# Mutations in a nanobody directed at a heavy metal transport/detoxification protein

The target was the heavy metal transport/detoxification protein of *Natronorubrum bangense*.

Target sequence: MIGCRESSDVSYTENTPVRYPTSPKTERSLPSRPETPAMKQTTLEVTGMACDGCEATVTDALEALEGVASATADHEAGEVRVEHDETTVDEITVSGTIEDAGYDVAT

Starting nanobody, numbered sequentially rather than by an antibody scheme: EVQLVESGGGLVQTGGSLRLSCTASGSVSNFIYMGWYRQVPGTQYELVAGILRSGRILYEDSVKGRFTISRDNAKNTLYLQMNSLKPEDTGMYYCAGLASGGTRPSWGQGTQVTVSS

All structures and changes in binding described here were computed, not measured.

## G50L

Gly50, in the binder's CDR2, lay at the limit of contact with target Ile92. Replacing it with leucine was predicted to be severely damaging, and the starting design remained the reference, the best design so far. The variant could not be placed on the target with confidence, so the cause was uncertain, but there may have been no room for a bulky side chain.

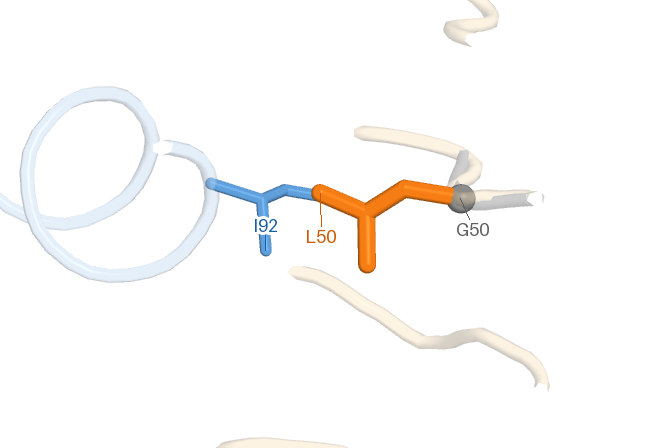
G50L laid onto the earlier pose near target Ile92, with the old residue in gray, the new in orange and the target's residues in blue. Here and below, any dashes link polar atoms that lie close in one sampled model; the discussion ignores those that don't recur across predictions.

## P105R

Pro105 in CDR3, which had no consistent contact with the target, was changed to arginine. The mutation was predicted to be advantageous, and this variant became the reference. Arg105 formed a salt bridge with target Asp90 and hydrogen bonds to the backbone of Thr87 and Thr88 in the same loop. Its length and positively charged tip probably let it reach polar groups that proline could not engage.

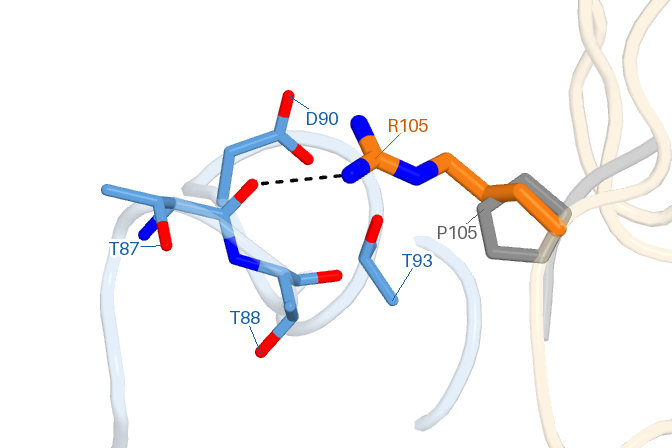
P105R with target Thr87, Thr88, Asp90 and Thr93.

## L58V and S100R

Binder Leu58 in CDR2 rested against target Ile92, while binder Ser100 in CDR3 hydrogen-bonded to target Asp100. Changing them to valine and arginine, respectively, was predicted to be advantageous, and both mutations were carried forward. Arg100 lay against target Asp100 and formed a salt bridge with it, whereas Val58 had no lasting contact and binder Ile32 lost its packing against target Thr97. The new charge pair plausibly outweighed these losses, although neither mutation was tested alone.

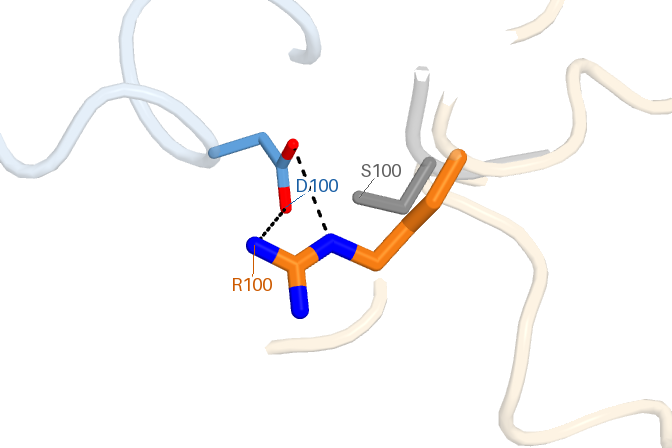
S100R beside target Asp100.

## T103S

Thr103 in CDR3 held the target loop residue Glu66 through a backbone-to-backbone hydrogen bond and a further hydrogen bond. Serine was predicted to be tolerated here, with no clear gain, so the reference was kept. Only the backbone bond persisted, suggesting that the threonine side chain contributed little.

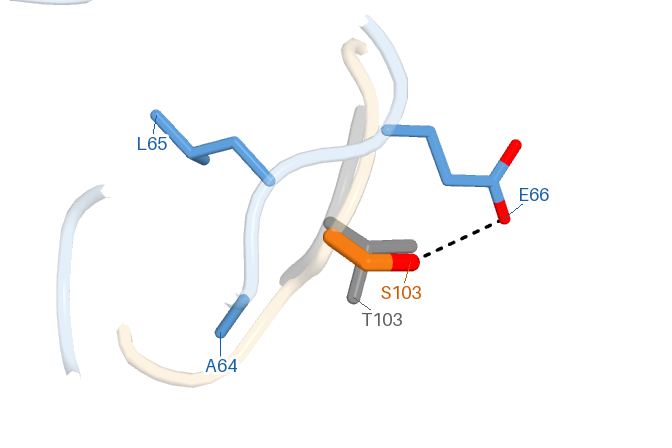
T103S with target Ala64, Leu65 and Glu66.

## I32H

Histidine replaced Ile32 in CDR1, which packed against Gly96 and Asp100 on a target helix. This was predicted to be damaging and was not retained. His32 nevertheless kept both contacts and added a hydrogen bond to Asp100, while binder Leu52 gained packing against target Gly96 and Glu99. The contacts did not explain the result, though a rigid polar ring may have fitted poorly so close to the helix.

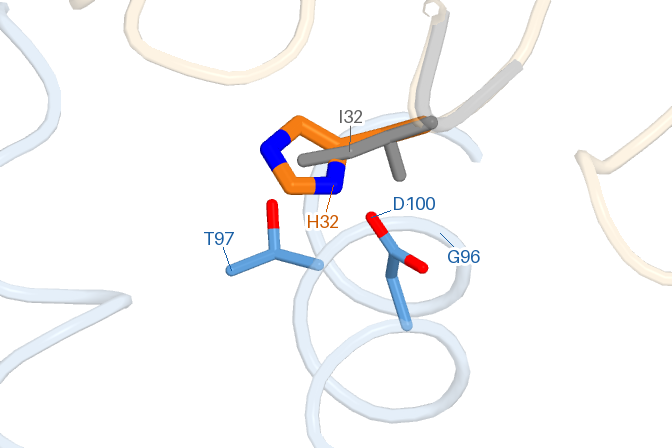
I32H near target Gly96, Thr97 and Asp100, with the old binder laid onto the new pose.

## S54N

In the reference, Ser54 of CDR2 only grazed target Glu99. Its mutation to asparagine was predicted to be tolerated, leaving the reference unchanged. Asn54 made a hydrogen bond to Glu99, which perhaps did little more than replace bonds that both groups could make with water.

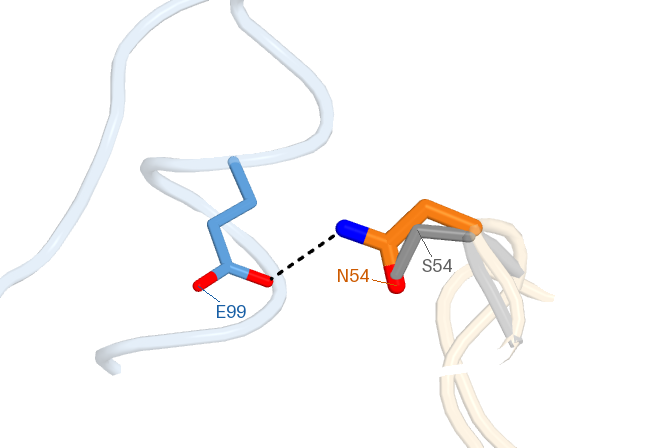
S54N and target Glu99, with the old binder superimposed on the new pose.

## Y33R

Tyr33 in CDR1 lay against Ile92 and Thr93 of the target helix and hydrogen-bonded to Thr93. Arginine in its place was predicted to be highly damaging, and tyrosine was kept. No reliable pose emerged for the variant. A flexible, charged side chain probably could not reproduce the ring's broad packing surface, even with acidic target residues nearby.

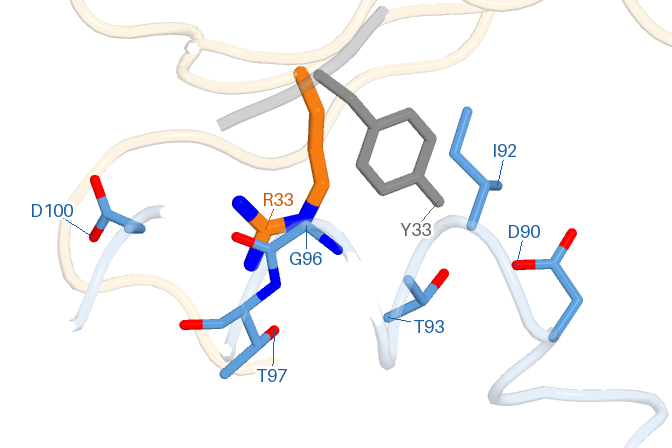
Y33R laid onto the earlier pose, with target residues including Asp90, Ile92 and Thr93.

## T103P

Binder Thr103, with its backbone and additional hydrogen bonding to target Glu66, was next changed to proline. The variant was predicted to be tolerated but did not displace the reference. The pose shifted, yet Pro103 preserved the backbone bond and packed against Glu66. Since proline has no amide hydrogen to donate, this position presumably bonded through its carbonyl oxygen.

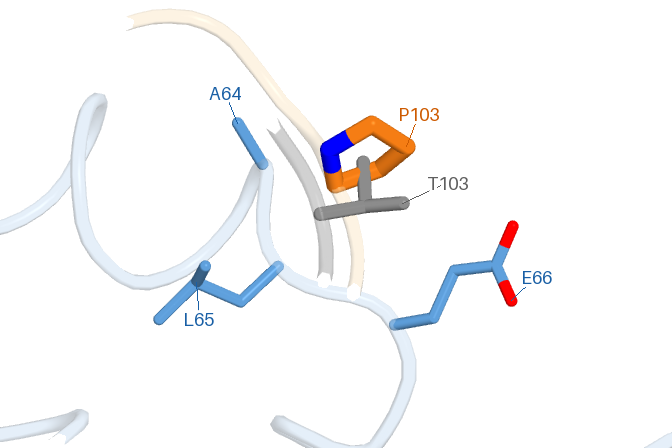
T103P beside target Ala64, Leu65 and Glu66.

## I32V

Binder Ile32, in contact with target Gly96 and Asp100, was shortened by one carbon to valine. The change was predicted to be advantageous and entered the reference. Val32 touched the same two residues, so no new contact accounted for the gain. Glycine leaves a helix backbone exposed, and a more compact side chain may have settled against it with less strain.

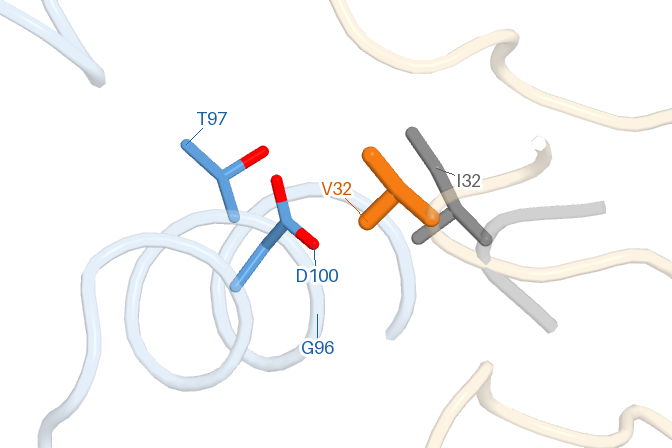
I32V with target Gly96, Thr97 and Asp100.

## V32Y and R100Q

This variant put tyrosine in place of binder Val32, which packed against target Gly96 and Asp100, and glutamine in place of binder Arg100, which lay along Asp100 in a salt bridge. Together they were predicted to be severely damaging, and neither was kept. Tyr32 retained the packing contacts and binder Ser54 gained a hydrogen bond to target Glu99, but Gln100 scarcely reached Asp100. Loss of the charge pair, crowding by the ring, or both could have been responsible.

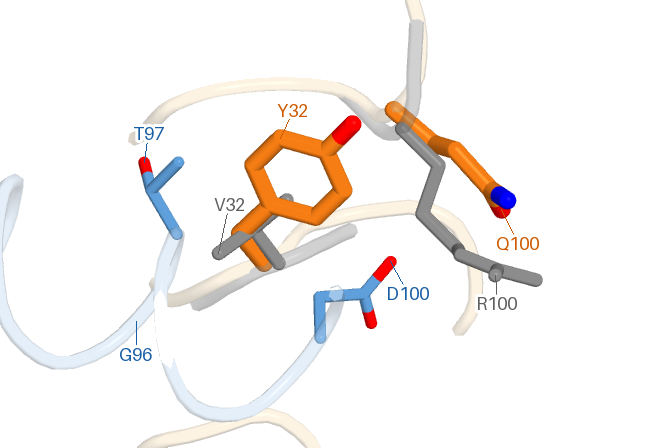
V32Y and R100Q with target Gly96, Thr97 and Asp100.

## R105I

Binder Arg105 hydrogen-bonded to the backbone of target Thr87 and Thr88, packed against Thr88 and paired with Asp90. Substituting isoleucine was predicted to be strongly damaging, so arginine stayed. Ile105 merely brushed target Thr88 and Thr93, and the binder changed position. A shorter hydrocarbon side chain offers neither charge nor hydrogen bond donors, and CDR3 had probably lost an anchor to this loop.

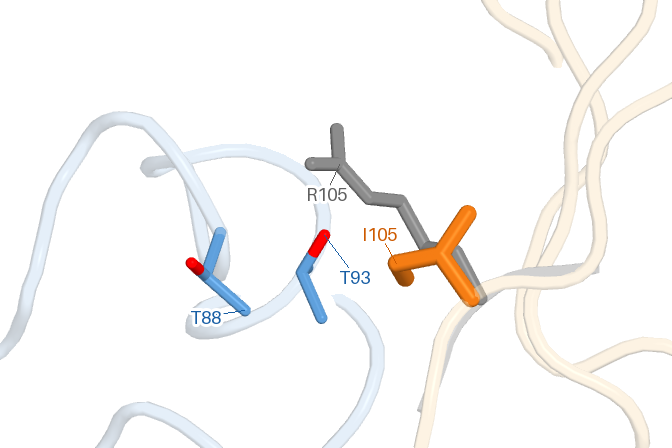
R105I near target Thr88 and Thr93, with the old binder laid onto the new pose.

## T103N

Binder Thr103 now packed against target Ala64 while keeping its backbone bond to Glu66. Asparagine was predicted to be tolerated without benefit, and the reference stood. Asn103 maintained the backbone bond and packed against Glu66 instead of Ala64, apparently an even exchange.

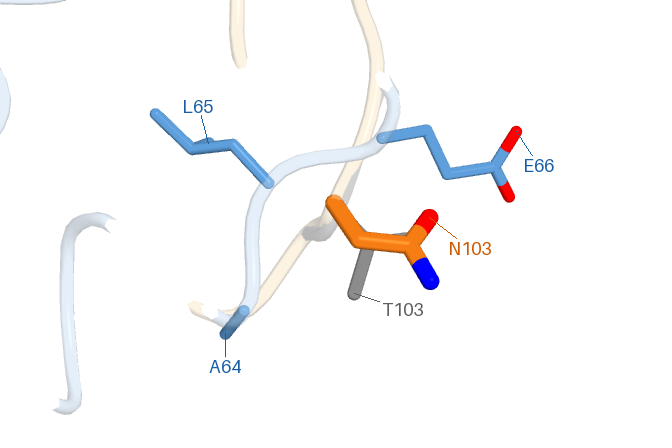
T103N near target Ala64, Leu65 and Glu66, with the old binder overlaid on the new pose.

## T103P and R105P

Prolines replaced two CDR3 residues: Thr103, which contacted target Ala64 and Glu66, and Arg105, which engaged target Thr87, Thr88 and Asp90. The pair was predicted to be very damaging and was discarded. In a shifted pose, Pro103 kept the backbone bond and packed against Glu66, and binder Trp107 met target Pro31, but Pro105 only skimmed Thr88 and Thr93. Because T103P alone had been tolerated in an earlier reference, removal of Arg105 was the likelier cause.

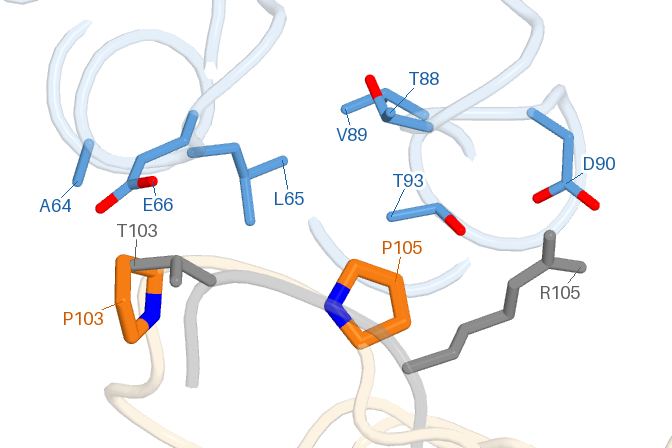
T103P and R105P with target residues including Ala64, Glu66, Thr88, Asp90 and Thr93.

## V32G and S54K

Binder Val32, packed against target Gly96 and Asp100, became glycine, and binder Ser54, in marginal contact with target Glu99, became lysine. The combination was predicted to be damaging, and the reference was retained. Lys54 formed a salt bridge with target Asp104, but Gly32 hardly touched the helix and binder Arg105 lost its packing against target Thr88. Removing the side chain at position 32 may have cost more than the salt bridge supplied, although the two effects were not separated.

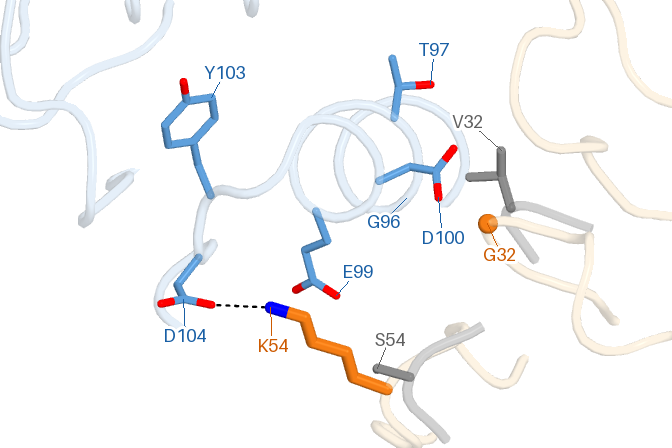
V32G and S54K with target residues including Gly96, Glu99, Asp100 and Asp104.

## L52Y and R104N

Leu52 in CDR2 packed against target Ile92, and Arg104 in CDR3 lay against target Glu66 in a salt bridge. Mutating them to tyrosine and asparagine, respectively, was predicted to be damaging, and neither change was adopted. Tyr52 covered target Ile92, Ser95 and Gly96 and hydrogen-bonded to Ser95, while Asn104 made only a hydrogen bond to Glu66. The lost charge pair was a plausible cause, but a penalty from the larger ring could not be excluded.

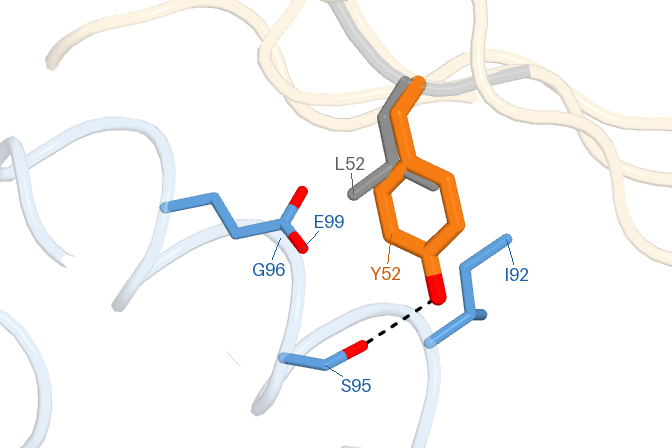
L52Y with target Ile92, Ser95, Gly96 and Glu99.

## V32A

Alanine replaced binder Val32 opposite its target contacts, Gly96 and Asp100. This was predicted to be tolerated, and valine remained in the reference. Ala32 packed against Asp100 alone, the pose moved, and binder Leu52 gained contact with target Glu99. That adjustment may have offset the lost packing, consistent with a site suited to small side chains.

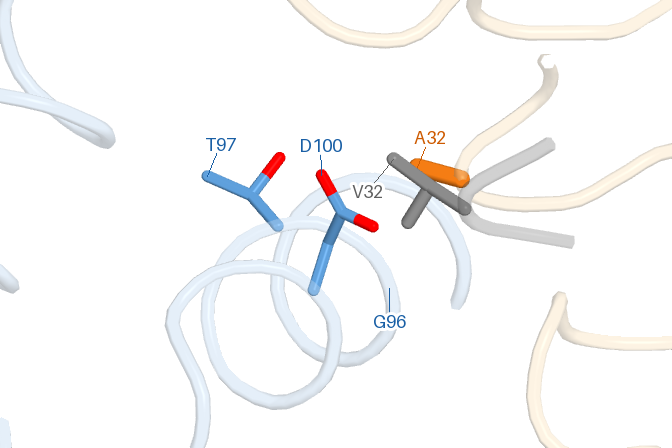
V32A beside target Gly96, Thr97 and Asp100.

## R100K and R105T

Binder Arg100, paired with target Asp100, was changed to lysine, and binder Arg105, which held target Thr87, Thr88 and Asp90, to threonine. The result was predicted to be severely damaging, so both arginines were kept. Lys100 preserved the salt bridge but not the packing, and Thr105 made only glancing contact with target Thr88 and Thr93. In the altered pose, binder Leu52 reached target Ser95 and Gly96, and binder Ser54 hydrogen-bonded to target Glu99. Given the effect of R105I, losing Arg105 probably dominated, though lysine was never assessed alone.

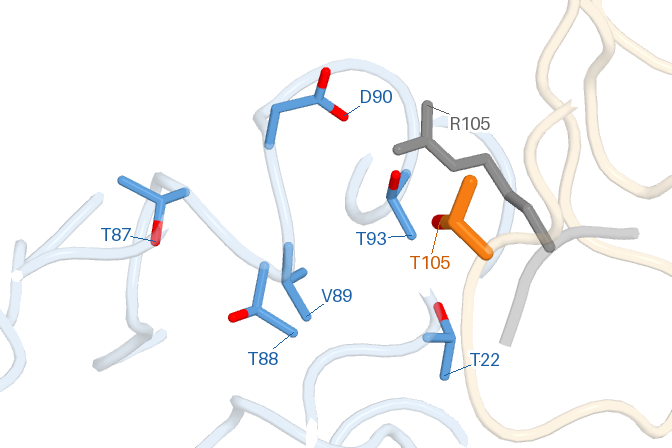
R105T with target residues including Thr87, Thr88, Asp90 and Thr93.

## T103L

Leucine was introduced at binder Thr103, which touched target Ala64 and shared a backbone bond with Glu66. The mutation was predicted to be tolerated, with no real change, and was not carried forward. Leu103 kept the bond and packed against both residues, while binder Arg104 lost its packing against Glu66. As with serine, proline and asparagine, the backbone bond appeared to matter more than the side chain.

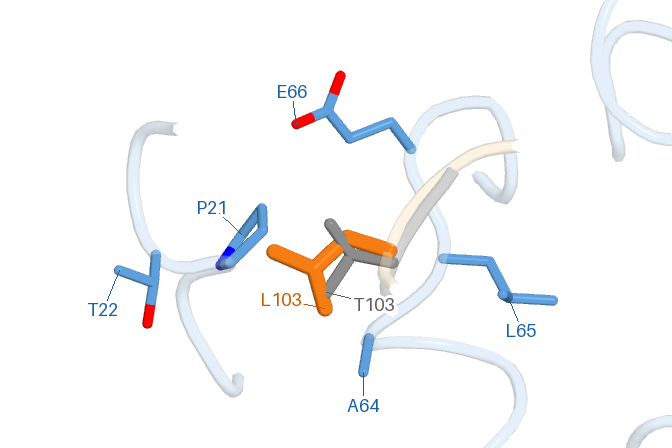
T103L near target residues including Ala64, Leu65 and Glu66, with the old binder laid onto the new pose.

## The design combining I32V, L58V, S100R and P105R

The best design overall carried these four mutations. It had a confidently modelled interface and was predicted to bind far better than the starting nanobody.

Final sequence: EVQLVESGGGLVQTGGSLRLSCTASGSVSNFVYMGWYRQVPGTQYELVAGILRSGRIVYEDSVKGRFTISRDNAKNTLYLQMNSLKPEDTGMYYCAGLARGGTRRSWGQGTQVTVSS

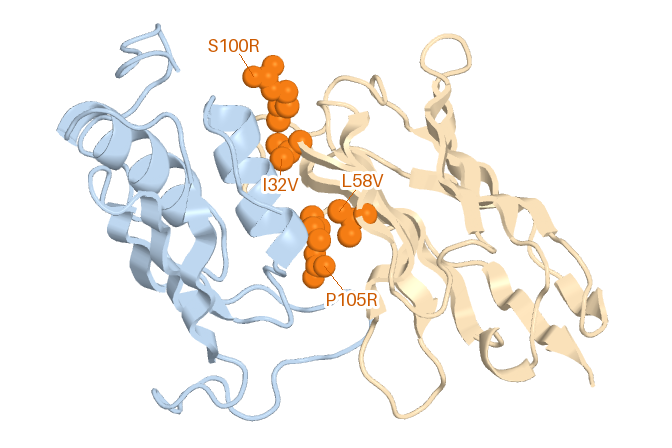
The whole final complex, with the target in pale blue, the binder in pale orange and the side chains that differ from the start as orange spheres.

## What the predictions favored

The predictions favored a binder that met the target's acidic residues with arginines. The evidence was strongest at binder position 105, where arginine engaged both target Asp90 and the neighboring loop backbone. Binder Arg100 and Arg104, paired with target Asp100 and Glu66, were supported only by double mutations. Binder Arg53 and Arg56 formed further salt bridges to target Asp100 and Glu99, and framework Tyr37 hydrogen-bonded to target Asp90, but these were never varied.

Along the target helix, the favored surface was uncharged and closely fitted. It had binder Tyr33 over target Ile92 and Thr93, binder Leu47 and Leu52 against Ile92, and a small nonpolar residue, valine or alanine, at binder position 32. Binder position 103 kept its backbone bond to target Glu66 with every side chain tried.

The predictions argued against removing Arg105, exchanging Tyr33 for a charged residue or adding bulk at Gly50, and less firmly against a ring or glycine at position 32. Extra hydrogen bonds or packing contacts did not by themselves improve predicted binding, particularly when an existing salt bridge was lost.